Antibody recognition of a Thermococcus barophilus nucleotidyl transferase domain protein

This site mixes helices rich in both positive and negative charge with acidic, aliphatic and aromatic groups on nearby strands and loops. An antibody Fv must bury nonpolar surface here without stranding charges away from water or partners. Every structure below, and every gain, loss or tie, is computed rather than measured.

Target: MLEEVKRIILEESSKLGITVENVILFGSRARGNYRKDSDWDILIIVKEPLSRTEYRELWRRIYEKVELPADILIVSKKDFEKLKGLKGYVYYYASKEGVKI

Starting Fv: VH: EVKLVESGGGLVQPGGSLSLSCAASGFRFGIATMTWVRQPPGKALEWLALISNLTPEVTTEYSASVKGRFTISRDNSQSILYLQMNALRAEDSATYYCTRVKIPFGLPNYWGQGTTLTVSS VL: DIQMTQSPASLSVSVGETVTITCRATKNIRKDLAWYQQKQGRSPQLLVYAASRLADGVPSRFSGSGSGTQFSLRINSLQSEDFGNYYCQHYYDYPTTFGGGTKLEIK

Predicted complex (target, then binder):
């Protein structure tokens, strides 16, 4: 299930020349306090910042192939490291509760 | 349970201003992408604005019909979404919906019950 | 801007029938197409996204298909709770626009 999601992420990123550093599951599914209908919160950390066009294209390719009800976010390594300590950003919660997959 | 409750609608004269709010609960508001969508009586849905809190630069997008007149904003500490509406016109009369999007490009999947704005002279 | 042309504007049908609603985009939007149901006096509810994926809790009698510029929503074995308005929406780029709607009425 999550193995297939990771495979799709790595494959589609590679086709676009985008290097993935990590894939993190966070949110209620990572905490174990989810409802049956809860989305899968997935954070993809990429090596280099993406342009808006690159972001939308990668996101679309992954979303079209992933069969889980997933909320997919993509962030550069630089922005993740900058923001992971700040409670106003999703990256704080991903860093505190996230599970590498 | 995701819950979105709009308020602040009413009757306003042309050229007037009004601020809508949307109280959110049941999800982590600060990481959600939120939108406003309106529906004039008996007409189709129209997307208006989107706000995302993914970077230090808060990303907003507006439809051409409201750009420059409407401002979307959020208070993450209170879990409230806002729409400030200025220079109101008769064609702005509609039910206004607060939405949480499933897909970051503005696809609503959770909707409030709506609040109604009437602009008439 | 990308425009969505939805047809038919209305249908009058009986419970148990199968209906198909179509949506056409003015530009190739790949599979970035959603369908919503809106009952009288209620807010819209997401039925289908990514052209063919059912939202959670949506009965399997609903199905979406299409890609590019041509899309369809099919409702098999129509139930009494299925009457209402239906809208398509693209989310390929901003602004995200809706079709004009289809009113599904009981015959």
């Amino acid at each position: 299930m999550l193995e297939e999601v990771k495979r799709i992420i790595l494959e589609e990123s590679s086709k676009l020349g985008i290097t993935v550093e990590n894939v993190i599951l966070f949110g209620s599914r990572a905490r174990g306090n989810y409802r049956k209908d809860s989305d899968w919160d997935i954070l993809i950390i990429v090596k280099e910042p993406l342009s808006r066009t690159e972001y939308r294209e990668l996101w679309r390719r992954i979303y079209e192939k992933v069969e889980l009800p997933a909320d997919i976010l993509i962030v550069s390594k630089k922005d993740f490291e900058k923001l992971k300590g700040l409670k106003g950003y999703v990256y704080y919660y991903a860093s505190k509760e996230g599970v590498k997959i | 349970e995701v819950k979105l409750v709009e308020s602040g609608g009413g009757l306003v004269q042309p050229g007037g201003s009004l601020s809508l709010s949307c109280a959110a609960s049941g999800f982590r508001f600060g990481i959600a992408t939120m939108t406003w969508v309106r529906q004039p009586p008996g007409k189709a849905l129209e997307w208006l604005a989107l706000i995302s809190n993914l970077t230090p630069e808060v990303t907003t997008e507006y439809s051409a019909s409201v750009k420059g007149r409407f401002t979307i904003s959020r208070d993450n500490s209170q879990s409230i979404l806002y729409l400030q509406m200025n220079a109101l016109r008769a064609e702005d009369s509609a039910t206004y919906y607060c939405t949480r999007v499933k897909i970051p490009f503005g696809l609503p999947n959770y909707w409030g019950q709506g609040t109604t704005l009437t602009v008439s002279s | 801007d990308i425009q969505m042309t939805q047809s038919p504007a209305s249908l009058s049908v009986s419970v148990g029938e199968t209906v198909t609603i179509t949506c056409r985009a003015t530009k190739n939007i790949r599979k970035d197409l959603a369908w919503y149901q809106q009952k009288q006096g209620r807010s819209p509810q997401l039925l289908v996204y990514a052209a063919s994926r059912l939202a959670d809790g949506v009965p399997s009698r609903f199905s979406g298909s299409g890609s590019g510029t041509q899309f369809s929503l099919r409702i098999n074995s129509l139930q009494s709770e299925d009457f209402g308005n239906y809208y398509c929406q693209h989310y390929y780029d901003y602004p995200t626009t809706f079709g004009g709607g289809t009113k599904l009425e009981i015959k």

Numbering runs sequentially along each chain. Fv residues are labelled heavy or light, and unlabelled residues belong to the target. The starting Fv is the first lead.

1. Heavy R100Y replaces an arginine grazing D71, and light A50V an alanine against Y63. The mutant seems, in prediction, to bind less strongly than the current lead. Valine adds contact with E64, but tyrosine finds no steady partner and heavy R28 loses its salt bridge to E97. Weaker charge pairing may outweigh the added packing.

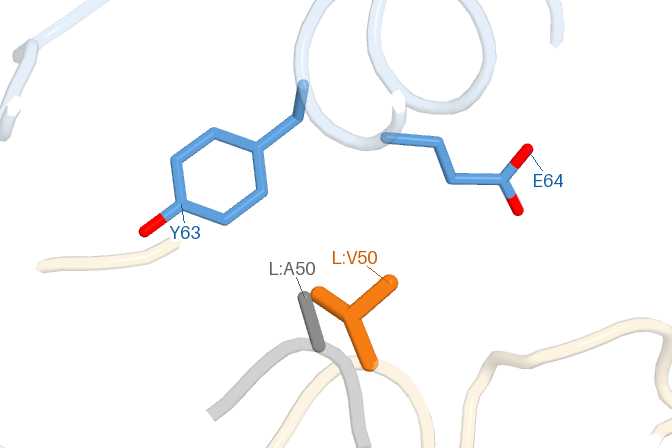
Light A50V beside Y63 and E64, with the old side chain gray, the new one orange and target residues blue. Throughout, dashed lines are the polar contacts of just the one model drawn; the text goes by what most predictions agree on, which may be fewer bonds.

2. Heavy I31L alters a contact with V90 and Y93, while light D56I removes an aspartate skimming D37. Predicted engagement is essentially unchanged. Leucine keeps V90 but gives up Y93, and isoleucine only brushes P69. The aliphatic exchange appears tolerable.

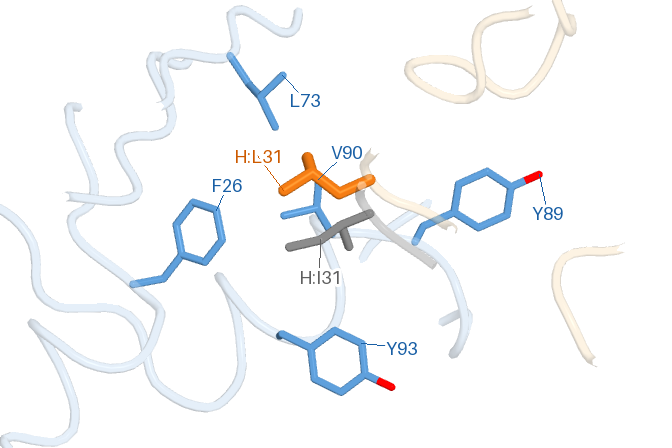
Heavy I31L near V90 and Y93.

3. Heavy P56K replaces a proline resting on L83, and light D93N neutralizes the partner of R52 and R56. The modelled complex is looser than with the current lead. Neither newcomer makes a firm contact, and light R30 loses its pairing with E64. Lost packing and lost salt bridges could both contribute.

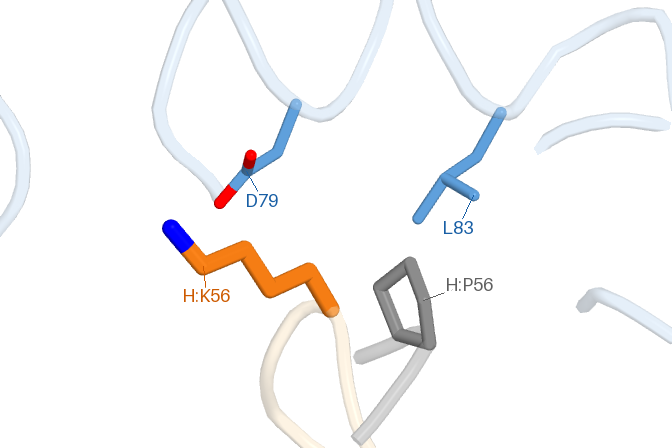
Heavy P56K near D79 and L83, with the old binder overlaid on the new pose.

4. Heavy R28N removes contacts with Y93 and E97. It comes with heavy R100G, light K31R and light Y91H, at positions that graze D71, E64 and R56 respectively. This mutant is predicted to be the weaker binder. No reliable pose emerges, so contacts cannot explain the result.

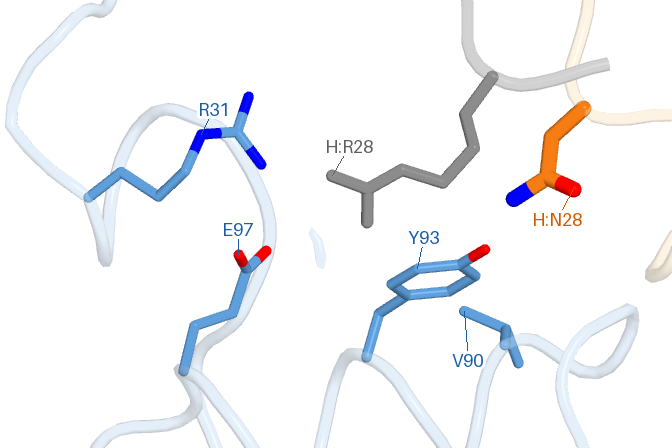
Heavy R28N with R31, Y93 and E97.

5. Heavy P104I and light Y94L replace rings lying against W59 and R52 respectively. The computed result is much the same binding. Isoleucine settles on Y55, while leucine only skims R52 and R56. The new packing may offset what is lost.

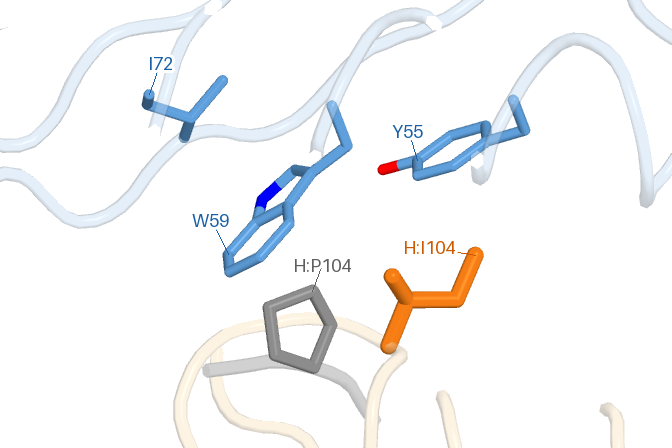
Heavy P104I near Y55 and W59.

6. Heavy G30N and N53Q alter a glycine near G88 and an asparagine hydrogen-bonded to its backbone. Light R30Y removes the partner of E57 and E64, and light Y94F alters the ring on R52. The mutant is expected to bind less avidly. Light Y30 still rests on R60, but the salt bridges, the G88 bond and the R52 packing disappear, any of which could matter.

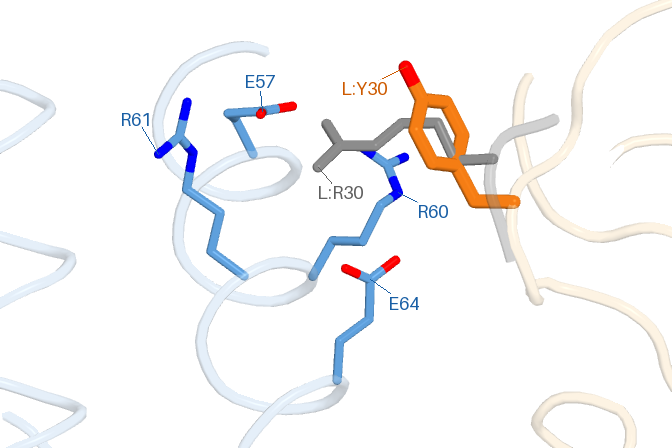
Light R30Y among E57, R60, R61 and E64.

7. Heavy A32R enlarges a residue with no steady contact. Light D32L replaces an aspartate paired with R60 but close to the like charge of E64. Predicted binding is far stronger, and both mutations enter the lead. Arginine bridges to D41 and D71, heavy R100 pairs with D39, and leucine lies against R60 and E64. Leucine plausibly relieves repulsion while covering the hydrocarbon stems of these side chains, although neither mutation is tested alone.

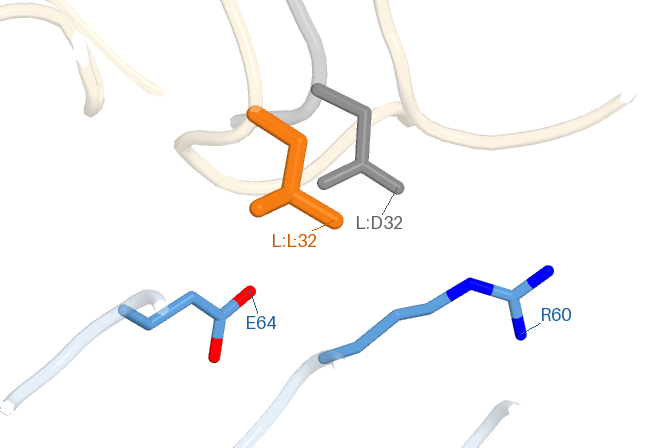
Light D32L beside R60 and E64.

8. Heavy R32I and R100K replace the arginines paired with D41, D71 and D39. Heavy T55N and I103V alter slight contacts around Y89 and W59 respectively. The modelled complex is about as tight as with the current lead. Both arginines' salt bridges vanish, but valine packs against W59 and Y63, and light Y91 hydrogen-bonds to Y63. Either these compensate or the bridges contribute little.

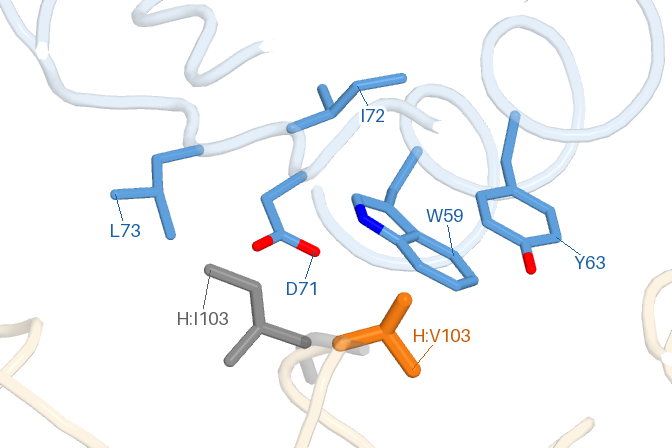
Heavy I103V near W59, Y63 and D71.

9. Heavy P56Q replaces the proline, now against Y89, and light Y92T removes a ring lying on R60. The mutant is predicted to be a far weaker binder. Glutamine hydrogen-bonds to D79 and threonine preserves the backbone bond to R60, but neither keeps the old packing. Light R30 also leaves R60. An exposed hydrogen bond may be poor payment for lost burial.

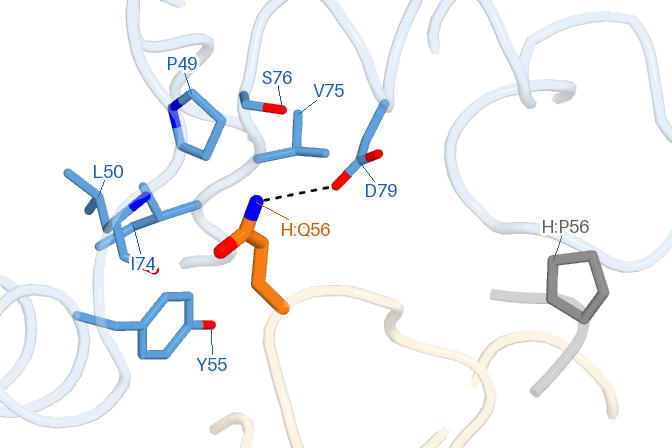
Heavy P56Q near D79, with the old binder overlaid on the new pose.

10. Heavy I31K puts charge against Y89, V90 and Y93, while light D93A removes a salt bridge to R56. The computed effect is weaker binding. Lysine reaches D41 and keeps V90 but abandons the tyrosines, alanine scarcely meets R60, and heavy R100 loses D39. The new ion pair apparently cannot cover these losses.

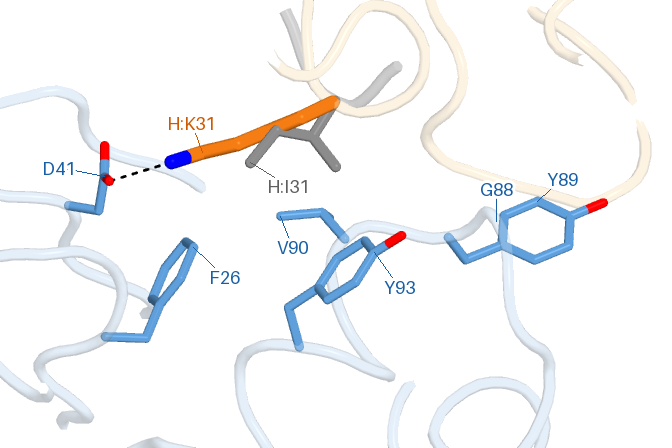
Heavy I31K near D41, Y89, V90 and Y93.

11. Heavy I31V shortens the same isoleucine, and heavy P56S replaces the proline on Y89. Light K31Y alters a lysine grazing E64, and light Y92I the ring on R60. The mutant is expected to bind less avidly. Valine and isoleucine keep their predecessors' partners, serine makes a backbone bond to Y89, and tyrosine covers E64. However, light L32 leaves E64 and the heavy arginines lose D41 and D39, so the cost may be indirect.

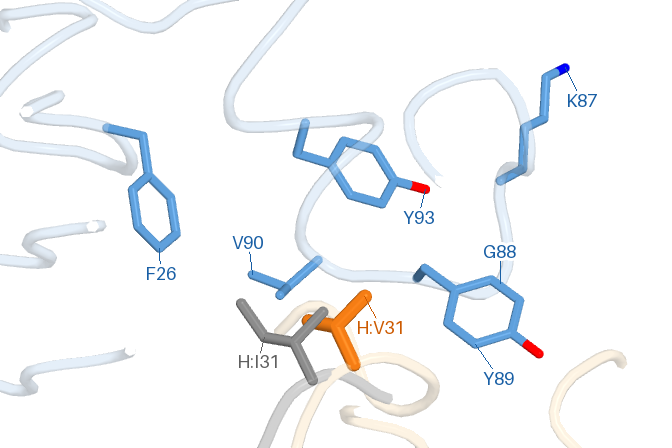
Heavy I31V against Y89, V90 and Y93.

12. Heavy G30N changes the glycine near G88, and heavy I103S an isoleucine loosely touching W59, Y63 and D71. Predicted binding is stronger, and both mutations are carried forward. Asparagine hydrogen-bonds to the G88 backbone, serine's backbone bonds to D71, and heavy N109 bonds to D39. The smaller serine may let its loop approach the strand. Heavy G30N made no such bond in mutant 6, so its effect probably depends on context.

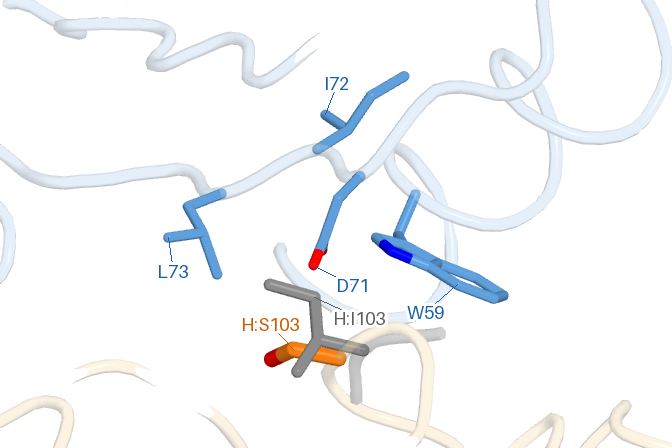
Heavy I103S near W59, D71 and L73.

13. Heavy F105L replaces a ring against R56 and W59, and light K31N the lysine skimming E64. Modelled engagement holds roughly steady. Leucine retains only W59, while asparagine packs on E64 and bonds to its backbone as light L32 withdraws. Gains and losses seem to cancel.

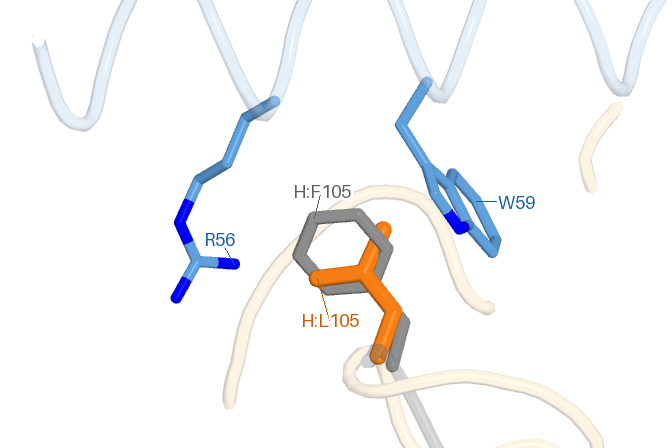
Heavy F105L beside R56 and W59.

14. Heavy T55I, heavy K102N and light D56N alter weak contacts around Y89, D39 and D37 respectively, and light Y92E replaces the ring on R60. The complex is predicted to be about as tight as before. Heavy N102 bonds to D39, light N56 rests on D37, and isoleucine remains peripheral. Glutamate both packs against R60 and pairs with it, perhaps standing in for the ring.

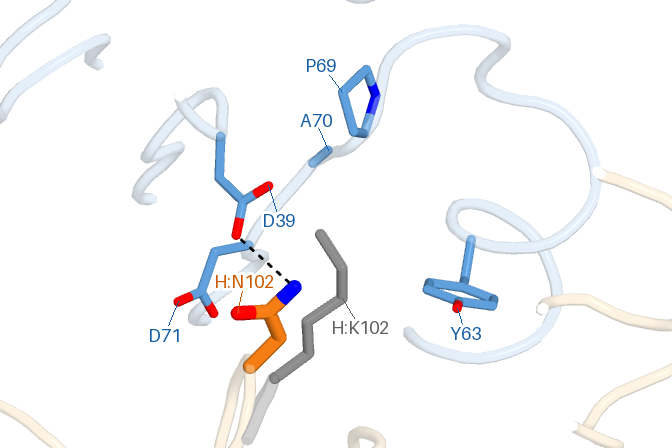
Heavy K102N near D39, Y63 and D71.

15. Heavy P104G and F105G strip side chains that graze Y55 and W59 or pack on R56 and W59. Heavy N109R replaces a hydrogen-bond partner of D39, and light Y91F alters a ring on W59. The mutant is predicted to be the stronger binder and becomes the lead. Both glycines, light F91 and light Y92 now bond to R56 through their backbones, and light D93 pairs with R52. Heavy R109 makes only slight contact. Removing bulk probably admits R56 to a cradle of backbone carbonyls, though no mutation is isolated.

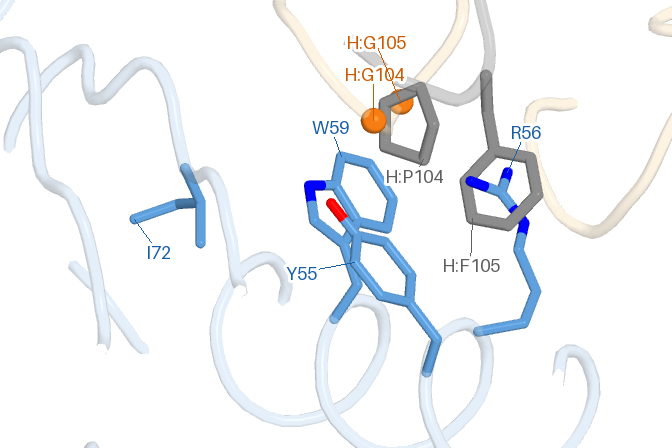
Heavy P104G and F105G near Y55, R56 and W59.

16. Heavy K102N replaces a lysine now engaging D39, Y63 and the A70 backbone, while light Y92D replaces the ring on R60. Computed binding is essentially unaltered. Asparagine merely rests on D71, but aspartate keeps the packing and backbone bonds and adds a salt bridge to R60. One ion pair may substitute for another.

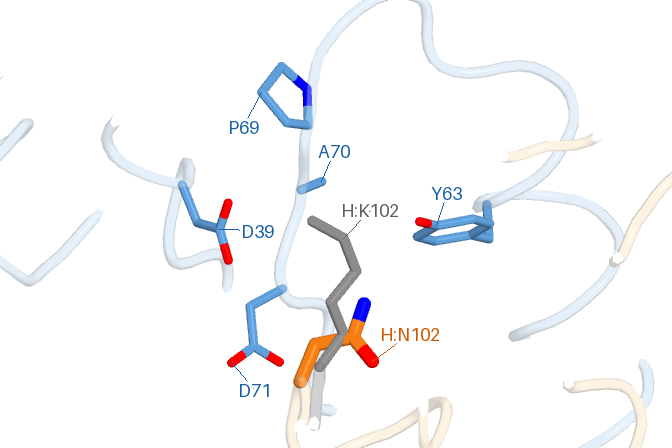
Heavy K102N near D39, A70 and D71.

The best design overall is mutant 15, with a confidently modelled interface and predicted binding far stronger than at the start. It carries heavy G30N, A32R, I103S, P104G, F105G and N109R, with light D32L and Y91F.

Final Fv: VH: EVKLVESGGGLVQPGGSLSLSCAASGFRFNIRTMTWVRQPPGKALEWLALISNLTPEVTTEYSASVKGRFTISRDNSQSILYLQMNALRAEDSATYYCTRVKSGGGLPRYWGQGTTLTVSS VL: DIQMTQSPASLSVSVGETVTITCRATKNIRKLLAWYQQKQGRSPQLLVYAASRLADGVPSRFSGSGSGTQFSLRINSLQSEDFGNYYCQHFYDYPTTFGGGTKLEIK

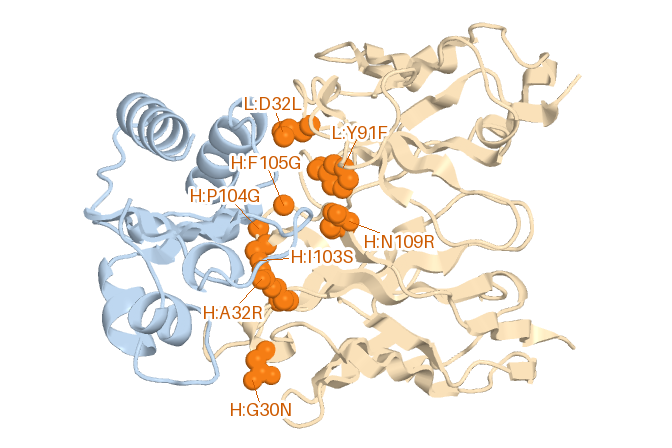
The final complex, with the target pale blue, the binder pale orange and side chains that differ from the start as orange spheres.

The predictions favor nonpolar cover where the target exposes hydrocarbon: an aliphatic residue at heavy 31 for Y89, V90 and Y93, proline at heavy 56 for L83 and Y89, and leucine at light 32 across R60, Y63 and E64. They favor small residues at heavy 103 to 105, whose backbone can reach D71, W59 and R56. Light 92 suits tyrosine or an acid facing R60.

Charges are best matched locally, with arginine at heavy 28 for E97, arginine at light 30 for E57 and E64, and aspartate at light 93 for R52 or R56. Heavy R32 and K102 complement D41, D71 and D39, but appear replaceable when other contacts compensate. The predictions discourage polar replacements for heavy P56, lysine at heavy 31, neutralizing light R30 or D93, and an acid at light 32. Because the mutations all come in groups, each preference remains an inference.